# Mutations in a minibinder designed against an Alistipes META domain-containing protein

The target was a META domain-containing protein from *Alistipes onderdonkii*, and the sequence used may represent a single domain of it.

Target sequence: MSSADAPAASRGTSLPLVGTQWYLREMGGKTREMLGADSAAFTLVLSDSANLVAGSGAGNRFFGEYRCDLNMLSIRVQGRTQMFCPRLDSEDRYLRMLDSVKSYCIHADTLRLYDCHDREFAVFIGR

The site lay mainly on β-strands and combined hydrophobic side chains with several arginines and glutamines. It was addressed with an 82-residue minibinder.

Starting binder sequence: MSIEVKKIDEESFLVRDKDGKIKLYNEEGNIIVEYLSKDPDESLIEALKKILPSLEFMAENDEEMKEVAEAVKKALEYVEKQ

This is the structural model for those sequences.
Amino acid sequence: MSSADAPAASRGTSLPLVGTQWYLREMGGKTREMLGADSAAFTLVLSDSANLVAGSGAGNRFFGEYRCDLNMLSIRVQGRTQMFCPRLDSEDRYLRMLDSVKSYCIHADTLRLYDCHDREFAVFIGR
Amino acid sequence: MSIEVKKIDEESFLVRDKDGKIKLYNEEGNIIVEYLSKDPDESLIEALKKILPSLEFMAENDEEMKEVAEAVKKALEYVEKQ
């Protein structure tokens, strides 16, 4: 199906927070490329089944729980796989960033995360 | 701080390290998964029960995570039989 029909539908509709596969675009003023990971790294998906969150860091899979109410969002990363990861420092920053989220907003395919001071610190693109 | 080790079978073990983190090792001595709890008083059984639903969620669409979920299920079954 051509994407030409999708633009009209996406103009007034934002992707849902839950169920969407989110891919990090930038975090703390650094793009995903500057953090040194491939295009499939630094992902996030939320499930309404038992309020679970999962995704990938720089080389490991992570999992945890979330709570969400209106624009409020909190995430608790509970665990991860343990594989050798050349960019473990970036992965640790990503997981700590997820633990610090307090709120979010979504416009079209773009998810923005904010800290407790309402400062945007991460941007994701949904697919 | 003392390290707690619980052998699951001849080739796999659960380890609580000096920081209180719980790790499951496979037969080759590699860590399969790490539980990042900040509660050092949480039991091994409680920790395994807590992470298993998350692993099963990931396993629905991830073959590697199916193996991890299976390993955690076996570890939980073993620990609960004791």

In the starting model, the binder's fourth strand paired with the target backbone at Gln78 and Arg80. The binder's first helix covered target Val45, Leu52, Ala54 and Phe63, and the following loop reached target Arg61. All structures and effects on binding described here were computed, not measured. Each mutant was made from, and compared with, the best design up to that point, called the reference.

## The first helix and the pairing strand

Mutant 1 had glutamate in place of Lys38 and lysine in place of Pro53 in the binder, and computed binding went up sharply. Lys38, in the loop after the pairing strand, had held no steady contact, whereas Glu38 formed a salt bridge with target Arg76. In the helix, Pro53 had only grazed target Leu52, and Lys53 lay against target Ala50. Binder Leu36 and Met58 gave up some packing. Both mutations plausibly helped, one by supplying a complementary charge and the other by removing a residue that disrupts helical hydrogen bonding. This mutant became the reference.

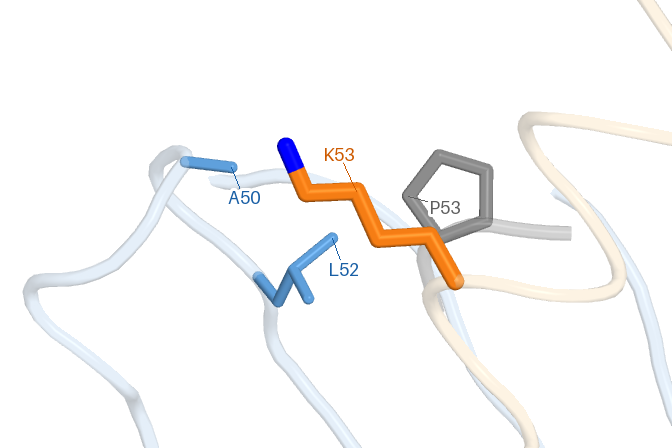
Lysine in place of binder Pro53 near target Ala50 and Leu52, with the old side chain gray, the new one orange and target residues blue. Throughout, dashed lines are the polar contacts of just the one model drawn; a bond that most other predictions lack is treated as absent in the text.

Mutant 2 carried glutamate in place of Leu36, tryptophan in place of Phe57 and glutamate in place of Asp62, and came out ahead in the prediction. On the helix, Phe57 had covered target Val45, Ser47, Leu52 and Ala54. The larger indole of Trp57 kept these contacts and extended to target Leu46 and Val53, probably burying more of this largely hydrophobic patch. Binder residue 36 retained its backbone hydrogen bond to target Gln78, and residue 62 its salt bridge to target Arg61, although binder Glu64 lost its bridge to that arginine. All three mutations passed into the new reference.

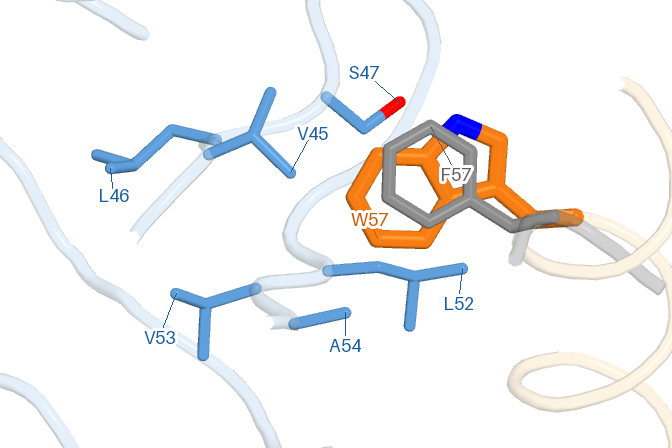
Tryptophan in place of binder Phe57, with target Val45, Leu46, Ser47, Leu52, Val53 and Ala54.

Mutant 3, with leucine in place of Glu34 and phenylalanine in place of Ile51, was strongly disfavored by the calculation. Binder Leu34 preserved the backbone hydrogen bond to target Arg80 but lost the salt bridge and side-chain packing that glutamate had provided. Phe51, in the helix, met target Phe63 just as isoleucine had. The missing charge pair was the more visible cause, though the added bulk at position 51 may have contributed.

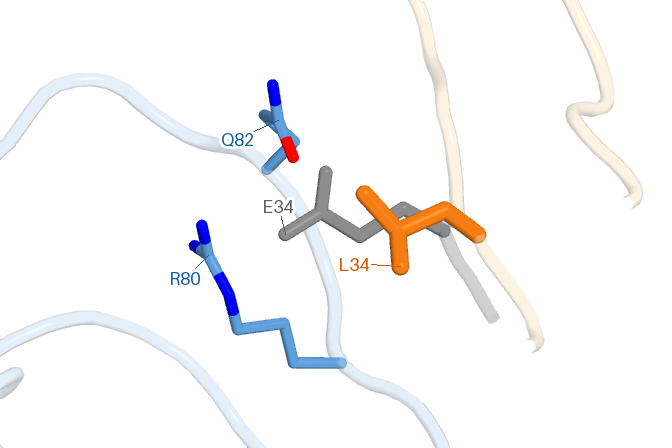
Leucine in place of binder Glu34, with target Arg80 and Gln82.

Mutant 4 restored proline in place of Lys53 and phenylalanine in place of Trp57, and ranked far worse. In the reference, binder Lys53 now rested on target Leu52, which proline hardly reached. Phe57 retained target Val45, Ser47 and Ala54 but no longer covered Leu46, Leu52 or Val53. The two reversions together appeared to loosen the helix's hold on this patch, despite added contacts with target Arg61.

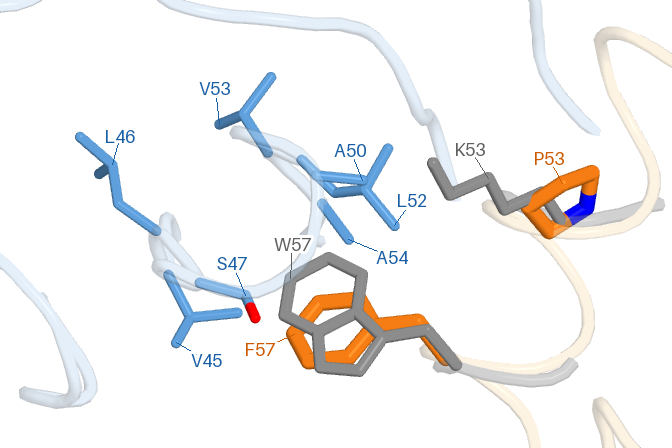
Phenylalanine in place of binder Trp57 and proline in place of Lys53, over the target patch that includes Val45, Ala50, Leu52 and Ala54.

With isoleucine in place of Glu38 and tyrosine in place of Ile51, mutant 5 fell far behind in the prediction. Binder Ile38 made no stable contact, so the salt bridge to target Arg76 disappeared. Tyr51 stayed on target Phe63 and also reached Gln78. Nearby contacts rearranged, and binder Glu34 lost its bridge to target Arg80. The new packing apparently could not make up for two lost charge pairs.

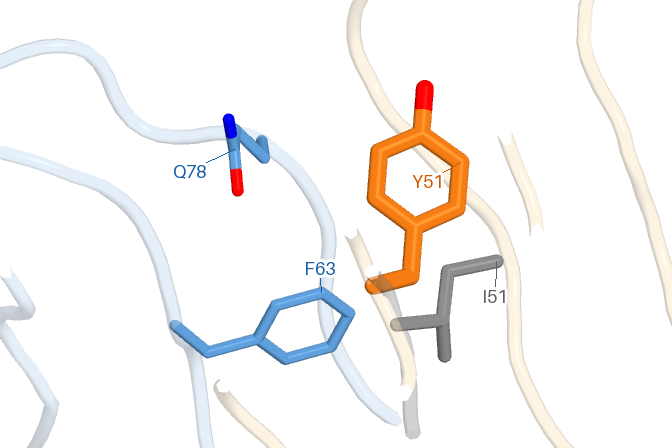
Tyrosine in place of binder Ile51, with target Phe63 and Gln78.

Computed binding also went down for mutant 6, which had tyrosine in place of Glu38 and phenylalanine in place of Trp57. Binder Tyr38 gave up the salt bridge but lay against target Arg76 and Gln78 and hydrogen-bonded to target Glu65. Phe57 again covered less of the hydrophobic patch. The decline was smaller than in mutant 5, perhaps because tyrosine kept the loop engaged, although the accompanying mutations differed.

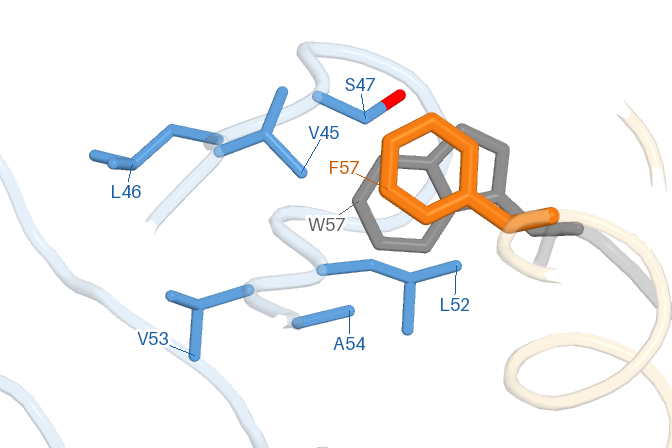
Phenylalanine in place of binder Trp57, with target Val45, Leu46, Ser47, Leu52, Val53 and Ala54.

Mutant 7 combined leucine in place of Glu36, tyrosine in place of Lys50 and tryptophan in place of Met58, and ranked much worse. Binder Leu36 added packing on target Gln78 and Gly79. In the helix, Lys50 had scarcely reached target Glu65, while Tyr50 contacted target Phe63, Glu65 and Gln78 and hydrogen-bonded to the Gly64 backbone. However, Trp58 exchanged methionine's contact with target Phe63 for one with Gly55, and binder Glu38 separated from target Arg76. The bulky rings may have shifted the helix at the expense of existing interactions.

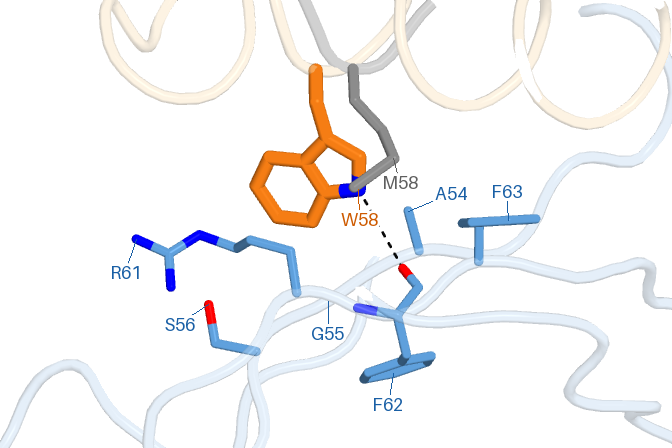
Tryptophan in place of binder Met58, with nearby target residues including Ala54, Gly55, Arg61 and Phe63.

## The flanking loops and the hydrophobic patch

Mutant 8 had threonine in place of Ile31 and alanine in place of Glu62, and computed binding was essentially unchanged. In the loop before the pairing strand, binder residue 31 switched from target Gln82 to Met83. Ala62 could not bridge to target Arg61, but binder Glu64 took over that role, which may explain the tolerance. Mutant 2 remained the reference.

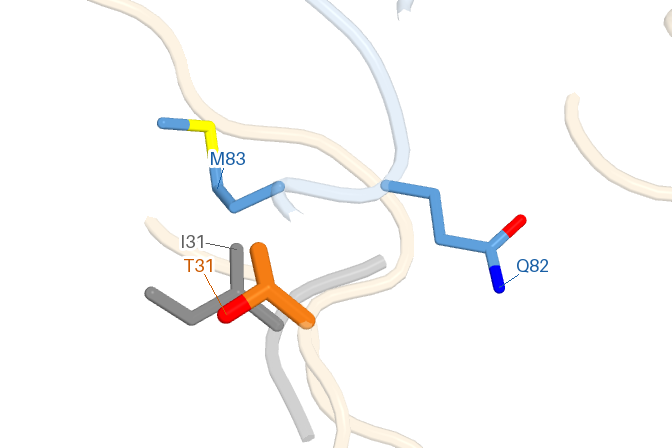
Threonine in place of binder Ile31, with target Gln82 and Met83.

Proline in place of Val33 and glutamate in place of Trp57 left mutant 9 far behind in the prediction. No reliable bound arrangement was obtained, so the new contacts could not be assessed. Binder Val33 had rested on target Phe63, and proline, which lacks a backbone NH, could have distorted the pairing strand. Glutamate would also have put a charge on the hydrophobic patch previously covered by Trp57. Either change could have been responsible.

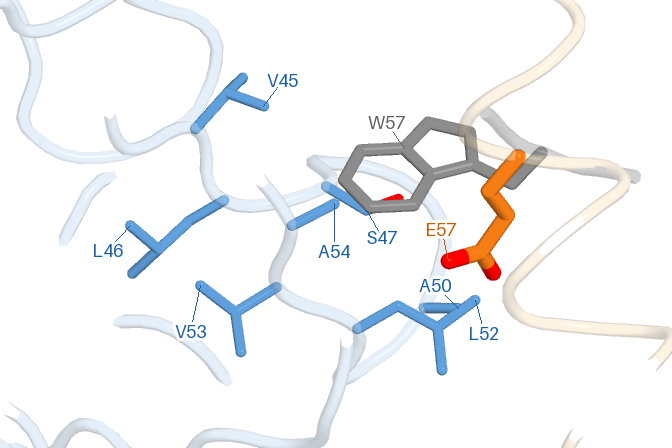
Glutamate in place of binder Trp57, with the mutant laid onto the reference pose near target Val45, Leu52, Val53 and Ala54.

Mutant 10, with arginine in place of Lys53 and leucine in place of Glu62, ranked about level with the reference and was not adopted. Binder Arg53 kept the contact with target Leu52 and added a salt bridge to target Glu65. Leu62 lay against target Arg61, whose charge was again met by binder Glu64. Position 53 thus seemed to accept either long, basic side chain, with no net benefit evident from the extra bridge.

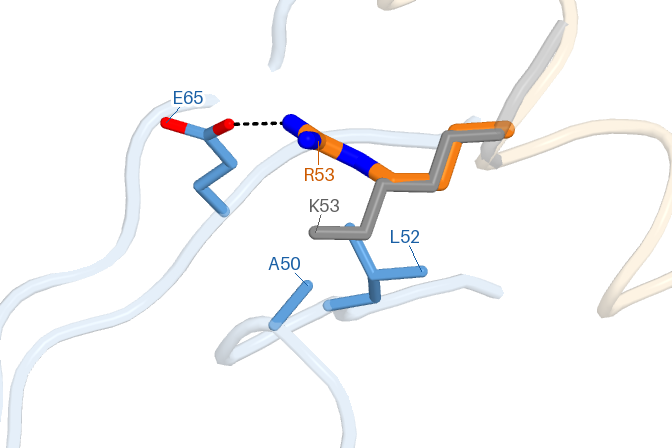
Arginine in place of binder Lys53, with target Ala50, Leu52 and Glu65.

The calculation heavily disfavored mutant 11, which carried histidine in place of Ile32 and alanine in place of Trp57. Binder residue 32, on the pairing strand, retained its backbone hydrogen bond to target Gln82. Ala57 kept only a marginal contact with target Leu52, and binder Lys53 also came away from that residue. Uncovering the hydrophobic patch was the likeliest explanation.

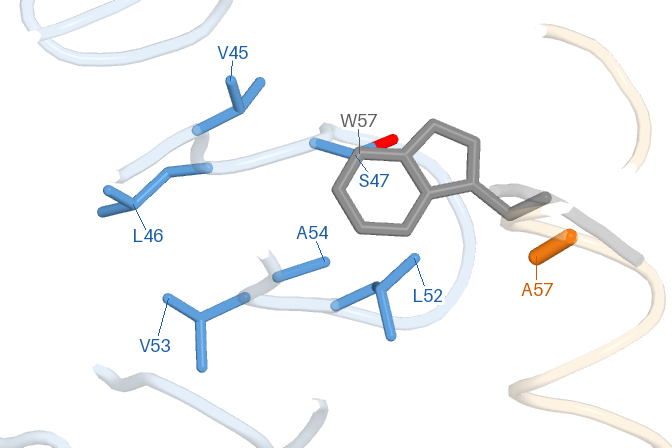
Alanine in place of binder Trp57, with target Val45, Leu46, Ser47, Leu52, Val53 and Ala54.

Mutant 12 had serine in place of Met1, glycine in place of Ser2 and phenylalanine in place of Trp57, and came out behind in the prediction. Neither N-terminal position made steady contact before or after mutation. Binder Phe57 lost target Leu46 and Val53 while holding the rest of the patch. Although not a single mutation, this was the cleanest evidence that tryptophan suited the patch better than a smaller aromatic ring.

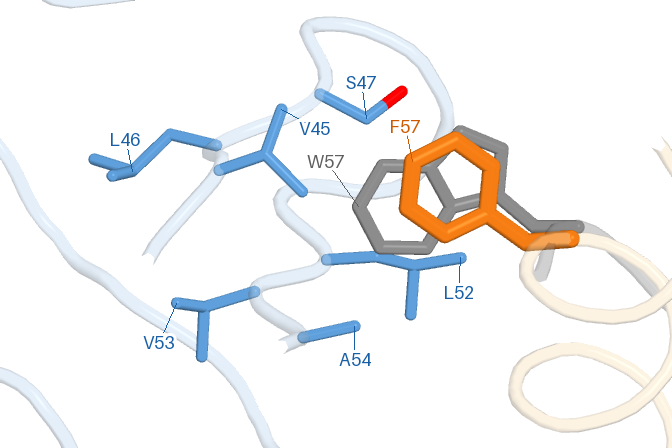
Phenylalanine in place of binder Trp57, over the target patch formed by Val45, Leu46, Ser47, Leu52, Val53 and Ala54.

## Side chains along the pairing strand

Computed binding went down in mutant 13, with aspartate in place of Glu34 and tyrosine in place of Glu62. Binder Asp34 kept the strand pairing and hydrogen-bonded to target Gln82 and the Arg80 backbone, but formed no salt bridge with Arg80. Tyr62 lay on target Arg61 while binder Glu64 supplied the charge pair. Since similar exchanges at position 62 had been tolerated, the likelier cause was that aspartate, one methylene shorter than glutamate, reached Arg80's charged group poorly.

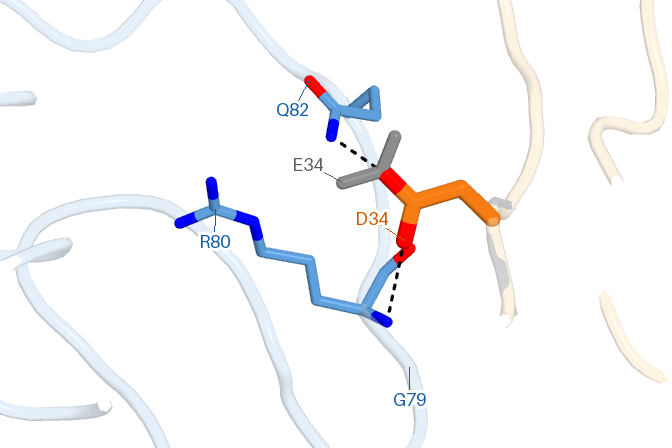
Aspartate in place of binder Glu34, with target Gly79, Arg80 and Gln82.

Mutant 14 placed lysine instead of Glu36 and aspartate instead of Glu62, with no appreciable change in computed binding. Binder residue 36 kept its backbone hydrogen bond to target Gln78 despite the reversed charge. Asp62 still bridged to target Arg61, joined by binder Glu64. Position 36 therefore appeared to act mainly through its backbone, pointing to Trp57 as the main source of mutant 2's gain. The reference was unchanged.

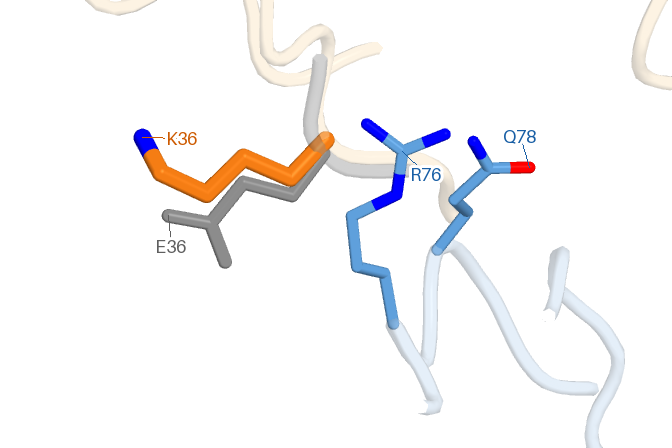
Lysine in place of binder Glu36, with target Arg76 and Gln78.

Mutant 15 carried glutamine in place of Tyr35, tyrosine in place of Lys50 and valine in place of Ser54, and was strongly disfavored by the calculation. Binder residue 35 moved from target Gln78 to Phe63. Tyr50 hydrogen-bonded to target Glu65 and Gln78, and Val54 added target Leu52 to serine's contact with Phe63. Meanwhile, binder Ile51 lost target Phe63, Lys53 lost Leu52, and Trp57 lost Leu46. As in mutant 7, larger residues on the helix face may have disturbed the seating of their neighbors.

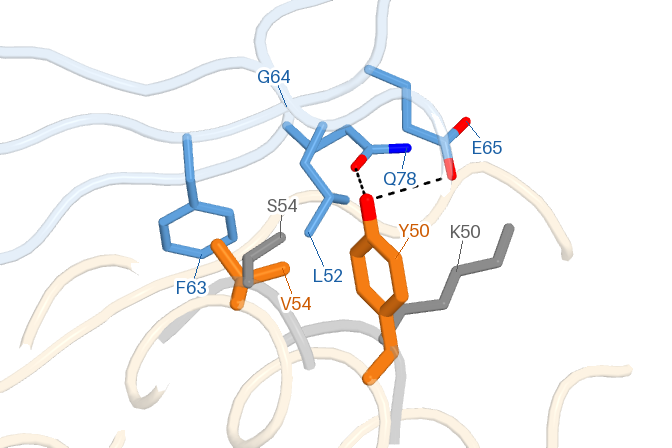
Tyrosine in place of binder Lys50 and valine in place of Ser54, with target Leu52, Phe63, Gly64, Glu65 and Gln78.

## The outlying strands and the arginine contacts

Mutant 16, with tyrosine in place of Lys6 and asparagine in place of Lys21, came out ahead in the prediction. These positions, on the binder's first and third strands, made no steady contact with the target in either design, so contacts did not explain the gain. An effect on the binder's fold or net charge was possible but untested. Both mutations were carried forward in the new reference.

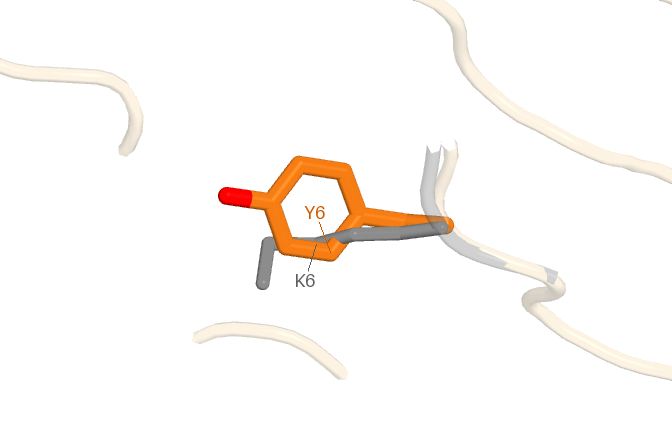
Tyrosine in place of binder Lys6, with no target residue close enough to be drawn.

Mutant 17 restored lysine in place of Glu38, proline in place of Lys53 and aspartate in place of Glu62, and computed binding dropped steeply. Binder Lys38 set a positive charge near target Arg76 and hardly contacted it, while Pro53 largely withdrew from target Leu52. Asp62 retained the bridge to target Arg61. The result mirrored mutant 1 and supported its pair of mutations without separating their effects.

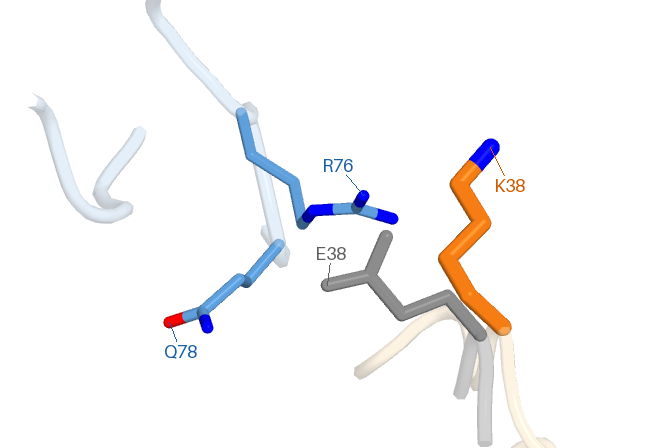
Lysine in place of binder Glu38, with target Arg76 and Gln78.

Mutant 18 had aspartate in place of Glu34, arginine in place of Lys50 and phenylalanine in place of Met58, and ranked far worse. Binder Asp34 again turned to target Gln82 and lost the salt bridge to Arg80. Phe58 kept target Ala54 but lost Arg61 and Phe63, and binder Trp57 lost target Leu46 and Val53. A new bridge from binder Arg50 to target Glu65 did not compensate. Flexible methionine seemed to fit this space better than a rigid ring.

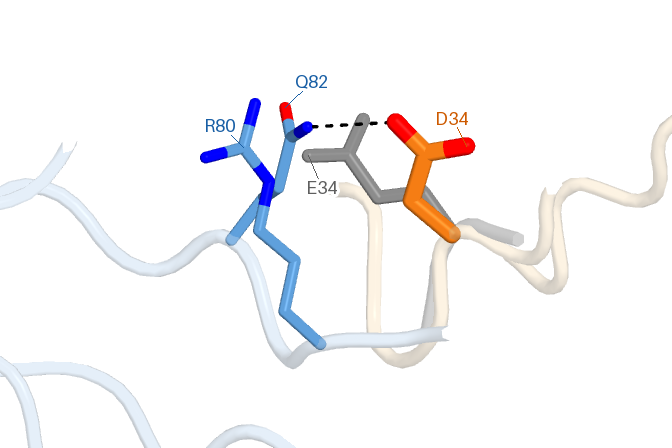
Aspartate in place of binder Glu34, with target Arg80 and Gln82.

## The resulting interface

Mutant 16 was the best design overall. It ranked far better than the starting binder, and its interface was predicted with confidence. It differed from the start in having Tyr6, Asn21, Glu36, Glu38, Lys53, Trp57 and Glu62.

Final binder sequence: MSIEVYKIDEESFLVRDKDGNIKLYNEEGNIIVEYESEDPDESLIEALKKILKSLEWMAENEEEMKEVAEAVKKALEYVEKQ

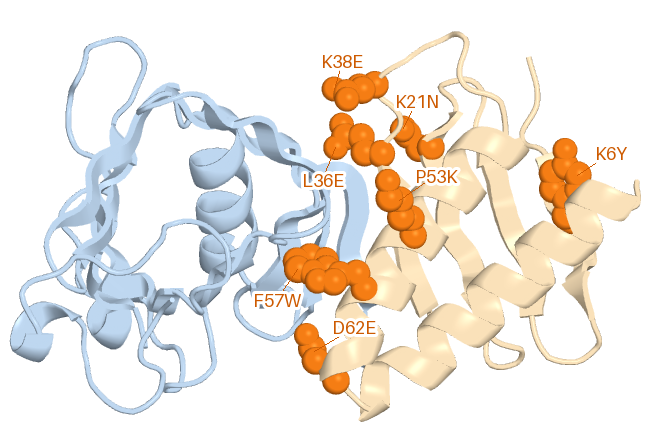
The whole final complex, with the target pale blue, the binder pale orange and the side chains that differ from the start shown as orange spheres.

Because mutations were always combined, preferences at single positions remained inferences. The predictions favored a binder strand whose residues 32, 34 and 36 paired with the backbone of target Gln82, Arg80 and Gln78. They favored glutamate at binder positions 34 and 38, opposite target Arg80 and Arg76. Target Arg61 was served by an acid at either binder position 62 or 64, and the side chains at 31, 36 and 62 appeared flexible in their requirements.

On the binder helix, the predictions favored tryptophan at 57 over the patch around target Val45, Leu52 and Ala54, with lysine or arginine at 53. Around target Phe63, they favored keeping binder Val33, Ile51, Ser54 and Met58. They disfavored designs with a smaller residue at 57, proline at 33 or 53, replacement of either glutamate at 34 or 38, or aromatic rings at 50, 51 or 58, even where those rings added contacts.